A minibinder against a Methanosarcinaceae transcriptional regulator

One arginine stands out at the site on this target, a transcriptional regulator from Methanosarcinaceae. It projects from a helix and meets both acidic and hydrophobic side chains of the starting binder, a 64-residue miniprotein. The structures and binding effects described here all come from prediction, and none is measured.

Target sequence, possibly one domain of the protein: MVDESGLALETTDITTEIPIMGSNEYEMIELFRKINVSRPIALTLACLAKGREISSQSIEMVSGLRQPEVSVAMRYLRENNWVDIREEKKSKGKGRPIKLYRLTVPMDCIVSKIEEEIIAESKLVLRNIERLKHIA

Starting binder: PSDFLFGRPPRGDPAENRRRGREIADLFLAALAAGDDDPIDVLDDYTENPLEVFLDYWNRYIRR

This is the structural model for those sequences.
């Protein structure tokens, strides 16, 4: 594609399917799992990472998570105020409106919160170690 | 500590957690079958680590 005619536009969204998860997102999943983030959260966040709106059904299809796993992950993300929900009626009005989820914060903010949790737990462990040293 | 975030088993008595997990799973599946808008809202009636309890039960006894 032509590089700089000021066209950061969407040529990437023409009729070509844009994958929900690419190599960056798969690496993100791997890294989340290495720092012990649960599988439902790691996979759901990876599906949301590109910043687009996505349905829970699309998350199920792409990630392989089952509906209850997406539901609990999404409940956790909502409780942290990290996602918004928008309802979209299907074009013919058949059936229930589709819920579309999107991150409301940058991924690095979520990663920073996870880092804070890990540091807090490490401090508790270190405190217990210091108590053991003084008892011994 | 964020036990759900890090996938740890729920705290508390394992037998009680199994009973609660089964109850939540039955309510969730019933809400899903009834076409409820947000079946996970069944967790609103639970106060003690319900996400961990439900997910742990699901993984041990249902996992599909």

That arginine is R75, initially paired with binder D41 and D44 on helix 2. Binder helices 1 and 3 lie against target residues from Q67 to Y76, while the binder's N-terminal loop reaches target V37, I41, Y76 and I114. Each design applies one or two swaps to the parent sequence, meaning the best binder up to that point.

Design 1. L32K replaces a helix 1 leucine resting on target Q67, and R64G replaces the terminal arginine, which grazes target R66. Predicted binding is weaker. Binder K32 stays against Q67 and adds a hydrogen bond, while G64 has no lasting contact. An exposed hydrogen bond may be worth little, but either swap could be responsible, and both are dropped.

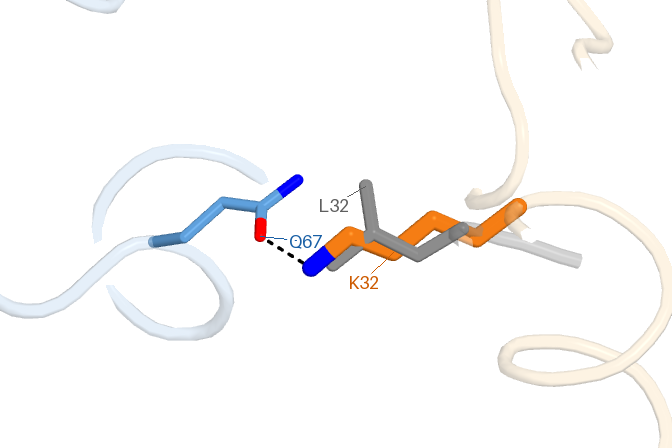
L32K beside target Q67, with the old side chain gray, the new one orange and target residues blue. Dashes in these pictures mark polar contacts in a single prediction; only those that persist from model to model count as bonds in the text.

Design 2. G7V changes an N-terminal loop glycine that only brushes target S38. The result is much weaker predicted binding, so glycine stays. The valine finds no steady partner and the binder shifts: its F4 leaves target A73 and Y76, and its L5 loses a backbone hydrogen bond to S38. The loop probably needs a conformation that glycine allows and a branched residue resists.

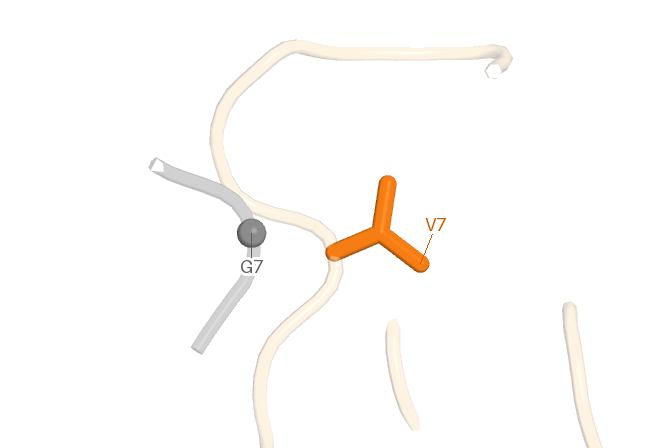
G7V, with the old binder laid onto the new pose.

Design 3. F54W enlarges a helix 3 ring that sits against target P68 and V72. Predicted binding is much weaker, and the swap is discarded. The binder cannot be placed with confidence, so there are no new contacts to interpret. The indole is plausibly too large for the space that phenylalanine fills.

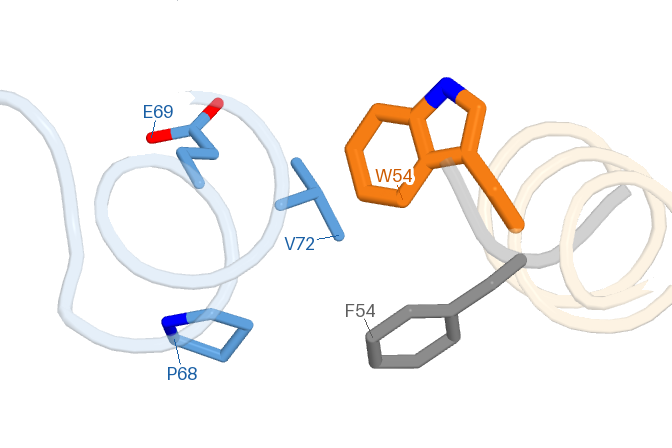
F54W laid onto the earlier pose, with target P68, E69 and V72.

Design 4. Two swaps fall in helix 3: L55K, at a leucine touching target P40, and I62V, at a residue with no regular target contact. Together they make predicted binding much weaker, and neither is kept. No reliable pose emerges. Putting a charge into a hydrophobic contact is a likely cause, although valine could also make the helix less stable.

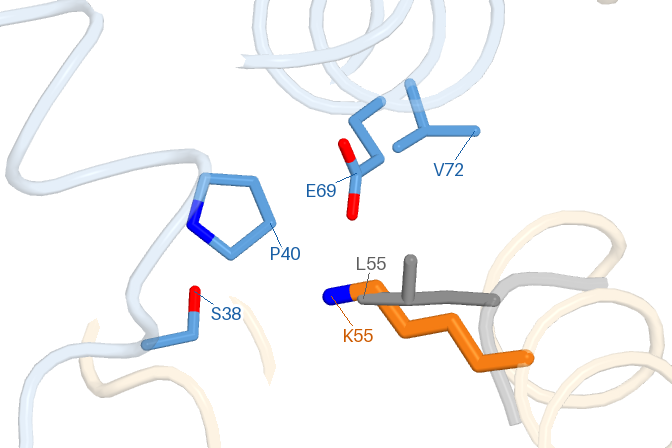
L55K laid onto the earlier pose, with target S38, P40, E69 and V72.

Design 5. F4L replaces a loop ring nestled among target I41, V72, A73 and Y76, and G7V again replaces the glycine near target S38. Predicted binding is much weaker, leaving the parent sequence in place. Binder L4 only skims target N36 and S38, V7 has no partner, and F6 comes away from target N36, V37 and I114. Since G7V alone causes a large loss, the cost of the leucine is unknown.

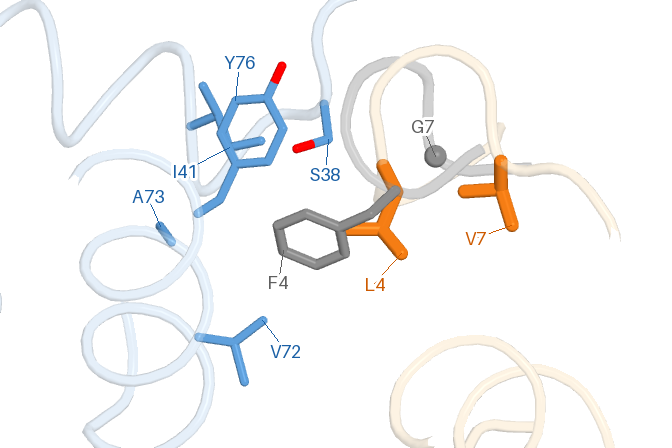
F4L and G7V with target S38, I41, V72, A73 and Y76.

Design 6. F28Y adds a hydroxyl to a helix 1 ring lying on target P68 and S71, while N59D alters a helix 3 residue in glancing contact with target E69. Predicted binding is stronger, and both swaps enter the parent sequence. Binder Y28 keeps the ring contacts and hydrogen bonds to target S71 and the Q67 backbone. Binder D59 just reaches target R66. The new hydrogen bonds may help, but this design does not separate the two swaps.

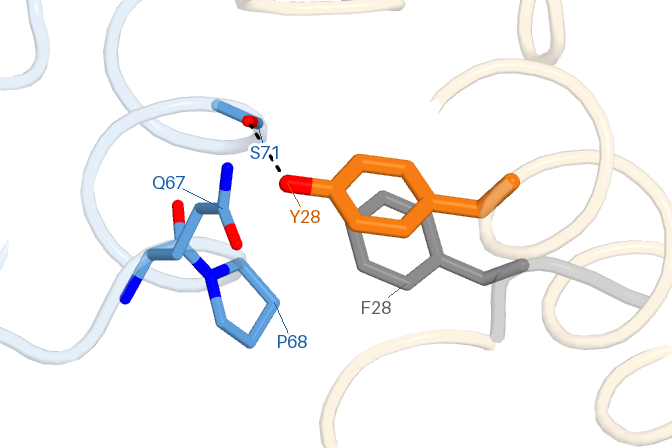
F28Y with target Q67, P68 and S71.

Design 7. F4D and F6G remove both rings from the N-terminal loop. Binder F4 touches target P40, I41, V72, A73 and Y76, and binder F6 touches target N36, E117 and I118. This design has much weaker predicted binding and is set aside. Neither new residue holds a contact, the pose moves, and binder L5 loses target V37, S38 and I41. The loop seems to act as a hydrophobic anchor, which aspartate and glycine cannot supply.

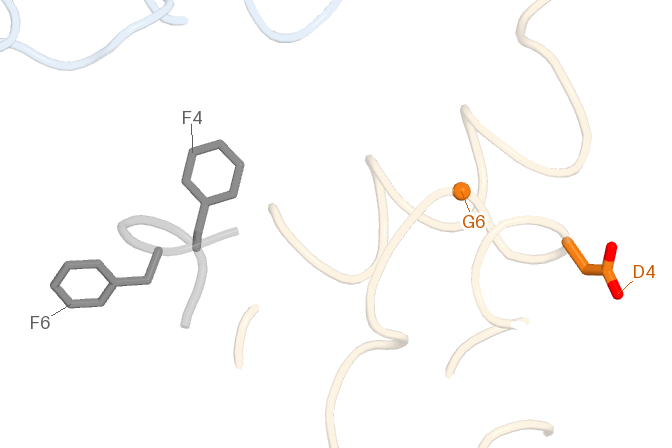
F4D and F6G, with the old binder laid onto the new pose.

Design 8. D44E lengthens a helix 2 acid that forms salt bridges with target R75 and R78. Although the charge is preserved, predicted binding is much weaker, and aspartate stays. Binder E44 hardly meets R75, and binder D36, D37 and D38 lose contacts with target K99, Q57 and S56, respectively. The extra methylene may misplace the carboxylate and disturb the nearby acidic loop.

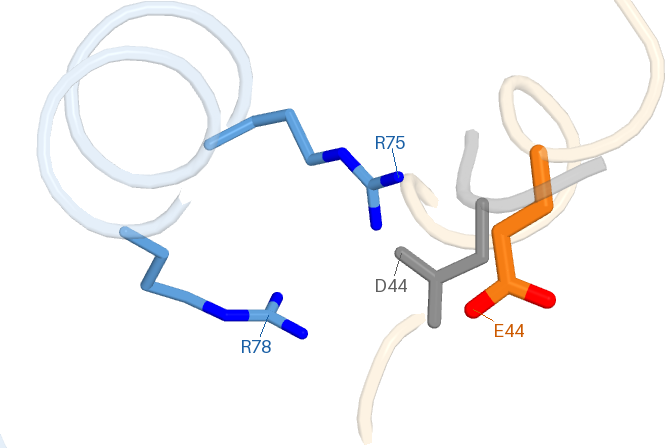
D44E with target R75 and R78.

Design 9. D44A removes the same acid from target R75 and R78, and E48D shortens a helix 3 residue with no steady target contact. Predicted binding is about the same, so the parent sequence is retained. Binder A44 makes a backbone hydrogen bond to R75, D48 remains unengaged, and L43 settles onto target S71 and V72. The salt bridges at position 44 thus appear dispensable, which suggests that glutamate's problem is its fit.

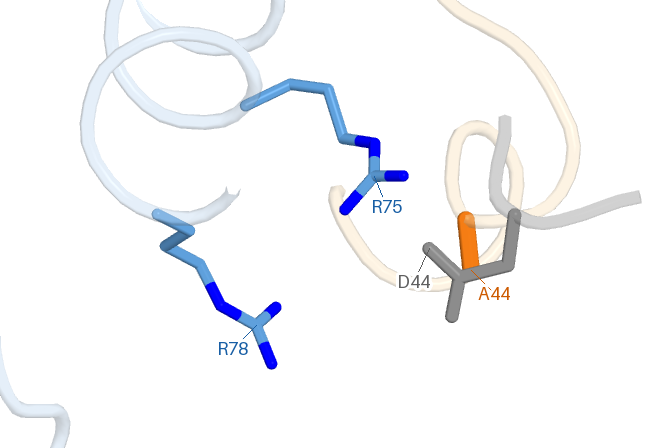
D44A with target R75 and R78.

Design 10. E52I replaces a helix 3 glutamate that has no persistent contact with the target. Predicted binding becomes stronger, and the swap is carried forward. The isoleucine has no such contact either. Elsewhere, binder P1 meets target A120, binder S2 makes a backbone hydrogen bond to target E117, and binder D37 pairs with target K90, while some other contacts lapse. The benefit is presumably indirect, since contacts at position 52 do not explain it.

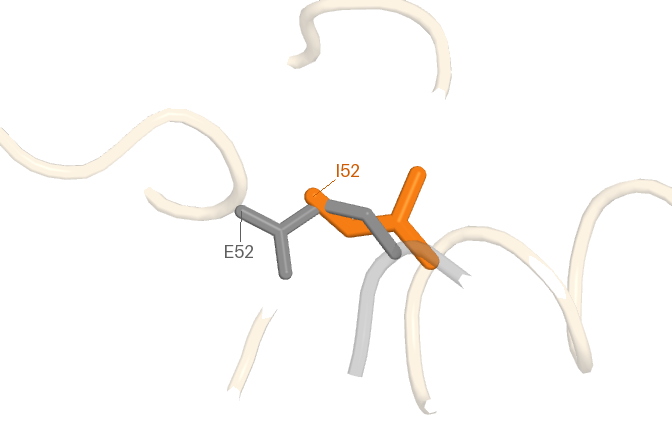
E52I, with no target residue close enough to be drawn.

Design 11. Y28F removes the hydroxyl bonded to target S71, and G35N changes a loop glycine at the fringe of target R96. There is little change in predicted binding, and neither swap is adopted. Binder F28 still covers target Q67, P68 and S71, and binder N35 only grazes R96. Ring packing seems to matter more than the hydroxyl, which cautions against crediting tyrosine alone for design 6.

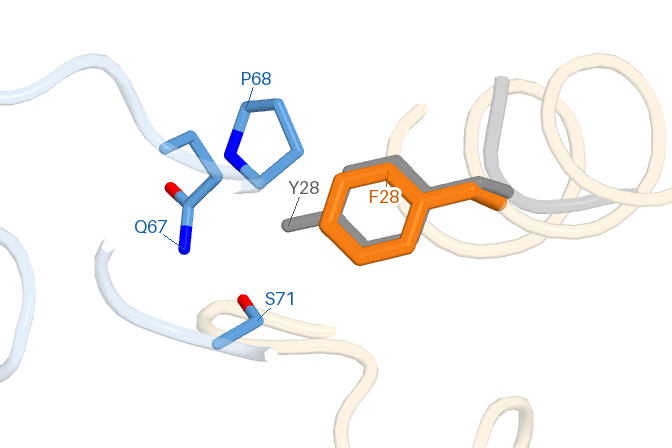
Y28F with target Q67, P68 and S71.

Design 12. F4A trims the ring held by target P40, I41, V72, A73 and Y76, and L43H replaces a helix 2 leucine lying on target S71 and V72. The pair gives weaker predicted binding and is not kept. Binder A4 reaches only Y76, and binder H43 retains just a backbone hydrogen bond to target R75. Lost hydrophobic contact is the likely cause, though the share of each swap is unclear.

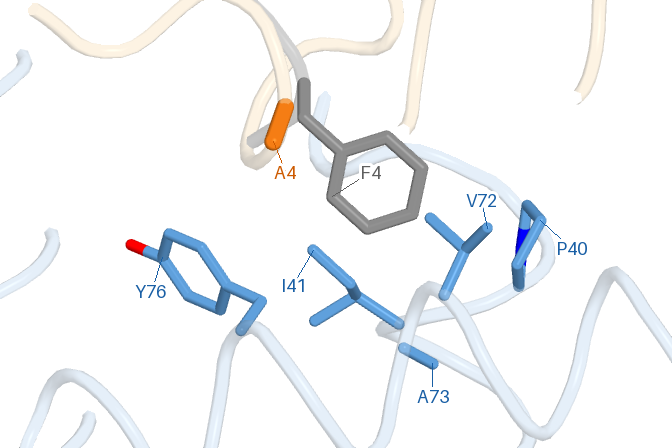
F4A with target P40, I41, V72, A73 and Y76.

Design 13. Y28M replaces the ring on target Q67, P68 and S71, and Y46I changes a loop residue whose backbone bonds to target R75. Predicted binding is weaker, so both tyrosines remain. Binder M28 touches target P68 and V72 but loses Q67 and S71, while binder I46 leans on R75 without the hydrogen bond. A flat ring may suit position 28 better than a flexible chain, although Y46I could also account for the loss.

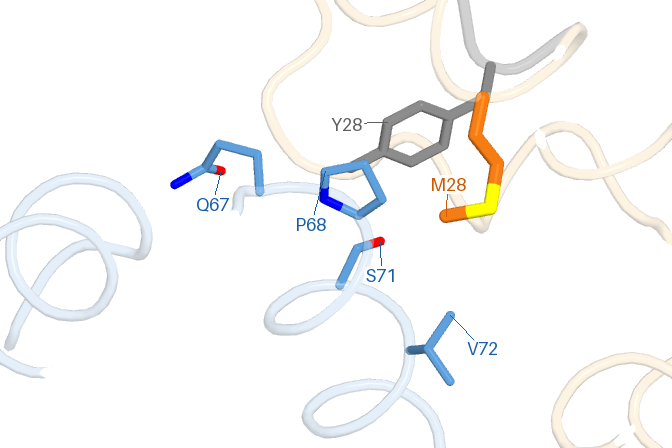
Y28M with target Q67, P68, S71 and V72.

Design 14. F6Y adds a hydroxyl to the loop ring against target N36, E117 and I118, and A34T changes a helix 1 alanine that skims target R96. Predicted binding is essentially unchanged, and the parent sequence stands. Binder Y6 contacts target V37 and hydrogen bonds to E117, while binder T34 stays peripheral. Binder P1 leaves target A120, E121 and L124, which may offset any benefit of the new bond.

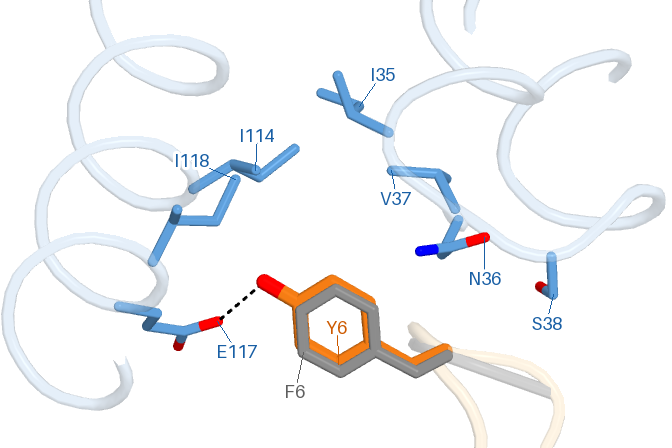
F6Y with target N36, V37, I114, E117, I118 and their neighbors.

Design 15. D36W replaces a loop acid paired with target R96 and K99, and L51Y replaces a helix 3 leucine on target V72. Much weaker predicted binding follows, and both swaps are dropped. Binder W36 has no stable contact, whereas binder Y51 touches target V72 and R75 and hydrogen bonds to target E79. The lost salt bridges are a plausible cause, but the bulkier tyrosine might also unsettle the interface.

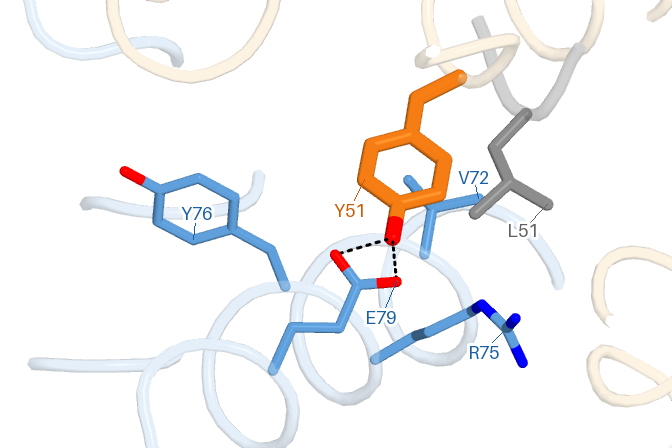
L51Y with target V72, R75, Y76 and E79.

Design 16. L51V shortens the leucine on target V72, and F54Y adds a hydroxyl to the ring on target P68 and V72. Predicted binding is weaker, and the parent sequence is unchanged. Both new residues keep those partners, and binder V51 adds target R75, but binder P1 loses target A120, E121 and L124. The local contacts do not explain the result; valine's low helix propensity or a partly buried hydroxyl might.

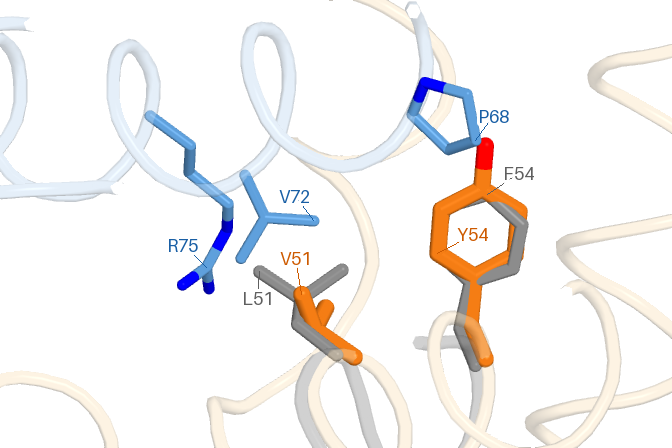
F54Y and L51V with target P68, V72 and R75.

Design 17. F54Y, at the ring on target P68 and V72, is paired with W58Y, at a helix 3 tryptophan that also rests on P68. The outcome is weaker predicted binding, and neither swap is retained. Both tyrosines keep the partners of the residues they replace. Every design that enlarges binder F54 fares poorly, suggesting a snug, nonpolar fit, although F54Y is never tested alone.

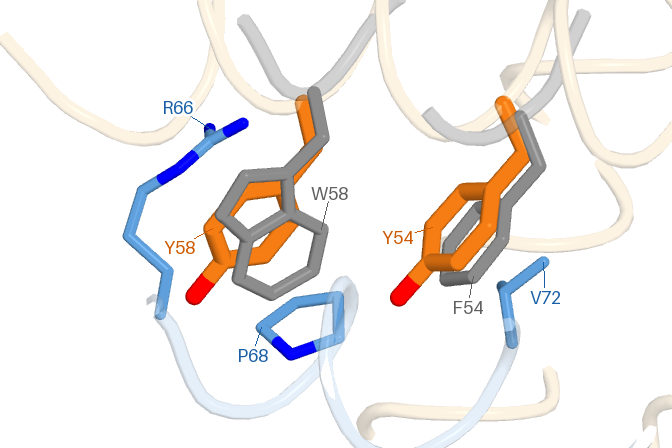
F54Y and W58Y with target R66, P68 and V72.

The best binder overall is design 10, which carries F28Y, N59D and E52I. Its predicted binding is much stronger than that of the starting binder, and its interface is modelled with confidence.

Final binder: PSDFLFGRPPRGDPAENRRRGREIADLYLAALAAGDDDPIDVLDDYTENPLIVFLDYWDRYIRR

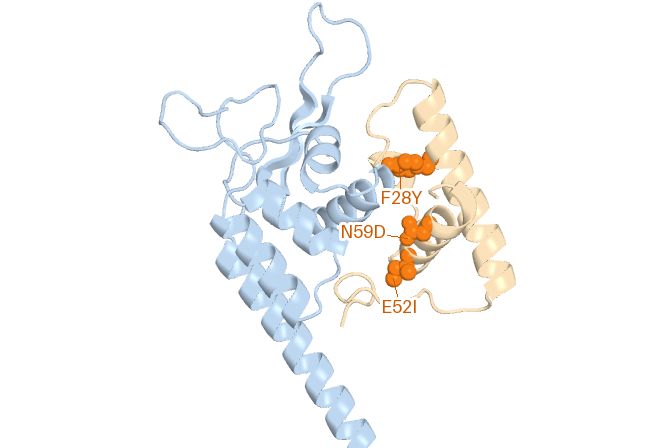
The final complex, with the target pale blue, the binder pale orange and side chains that differ from the start as orange spheres.

The predictions favor a binder that covers two hydrophobic areas. In the N-terminal loop, binder F4 and L5 lie against the surface around target I41 and Y76, supported by phenylalanine or tyrosine at position 6 and glycine at 7. Over target P68, S71 and V72, the favored binder residues are either of those two rings at 28, phenylalanine at 54, tryptophan at 58 and leucines at 43, 51 and 55. Many of these preferences rest on paired swaps. Those for G7, F54 and isoleucine over glutamate at 52, away from direct contact, come from single swaps.

Beside these areas, the predictions favor keeping acidic residues toward the target's basic ones, as with binder D36 against target R96 and K99. Binder position 44, facing target R75, accepts aspartate or alanine but not glutamate. The other changes to avoid are valine at 7, tryptophan and probably tyrosine at 54, stripping the rings from the N-terminal loop, and probably a charge at 55. An added hydrogen bond is not a dependable route to stronger predicted binding here, so preserving the hydrophobic fit and the shape of the loop comes first.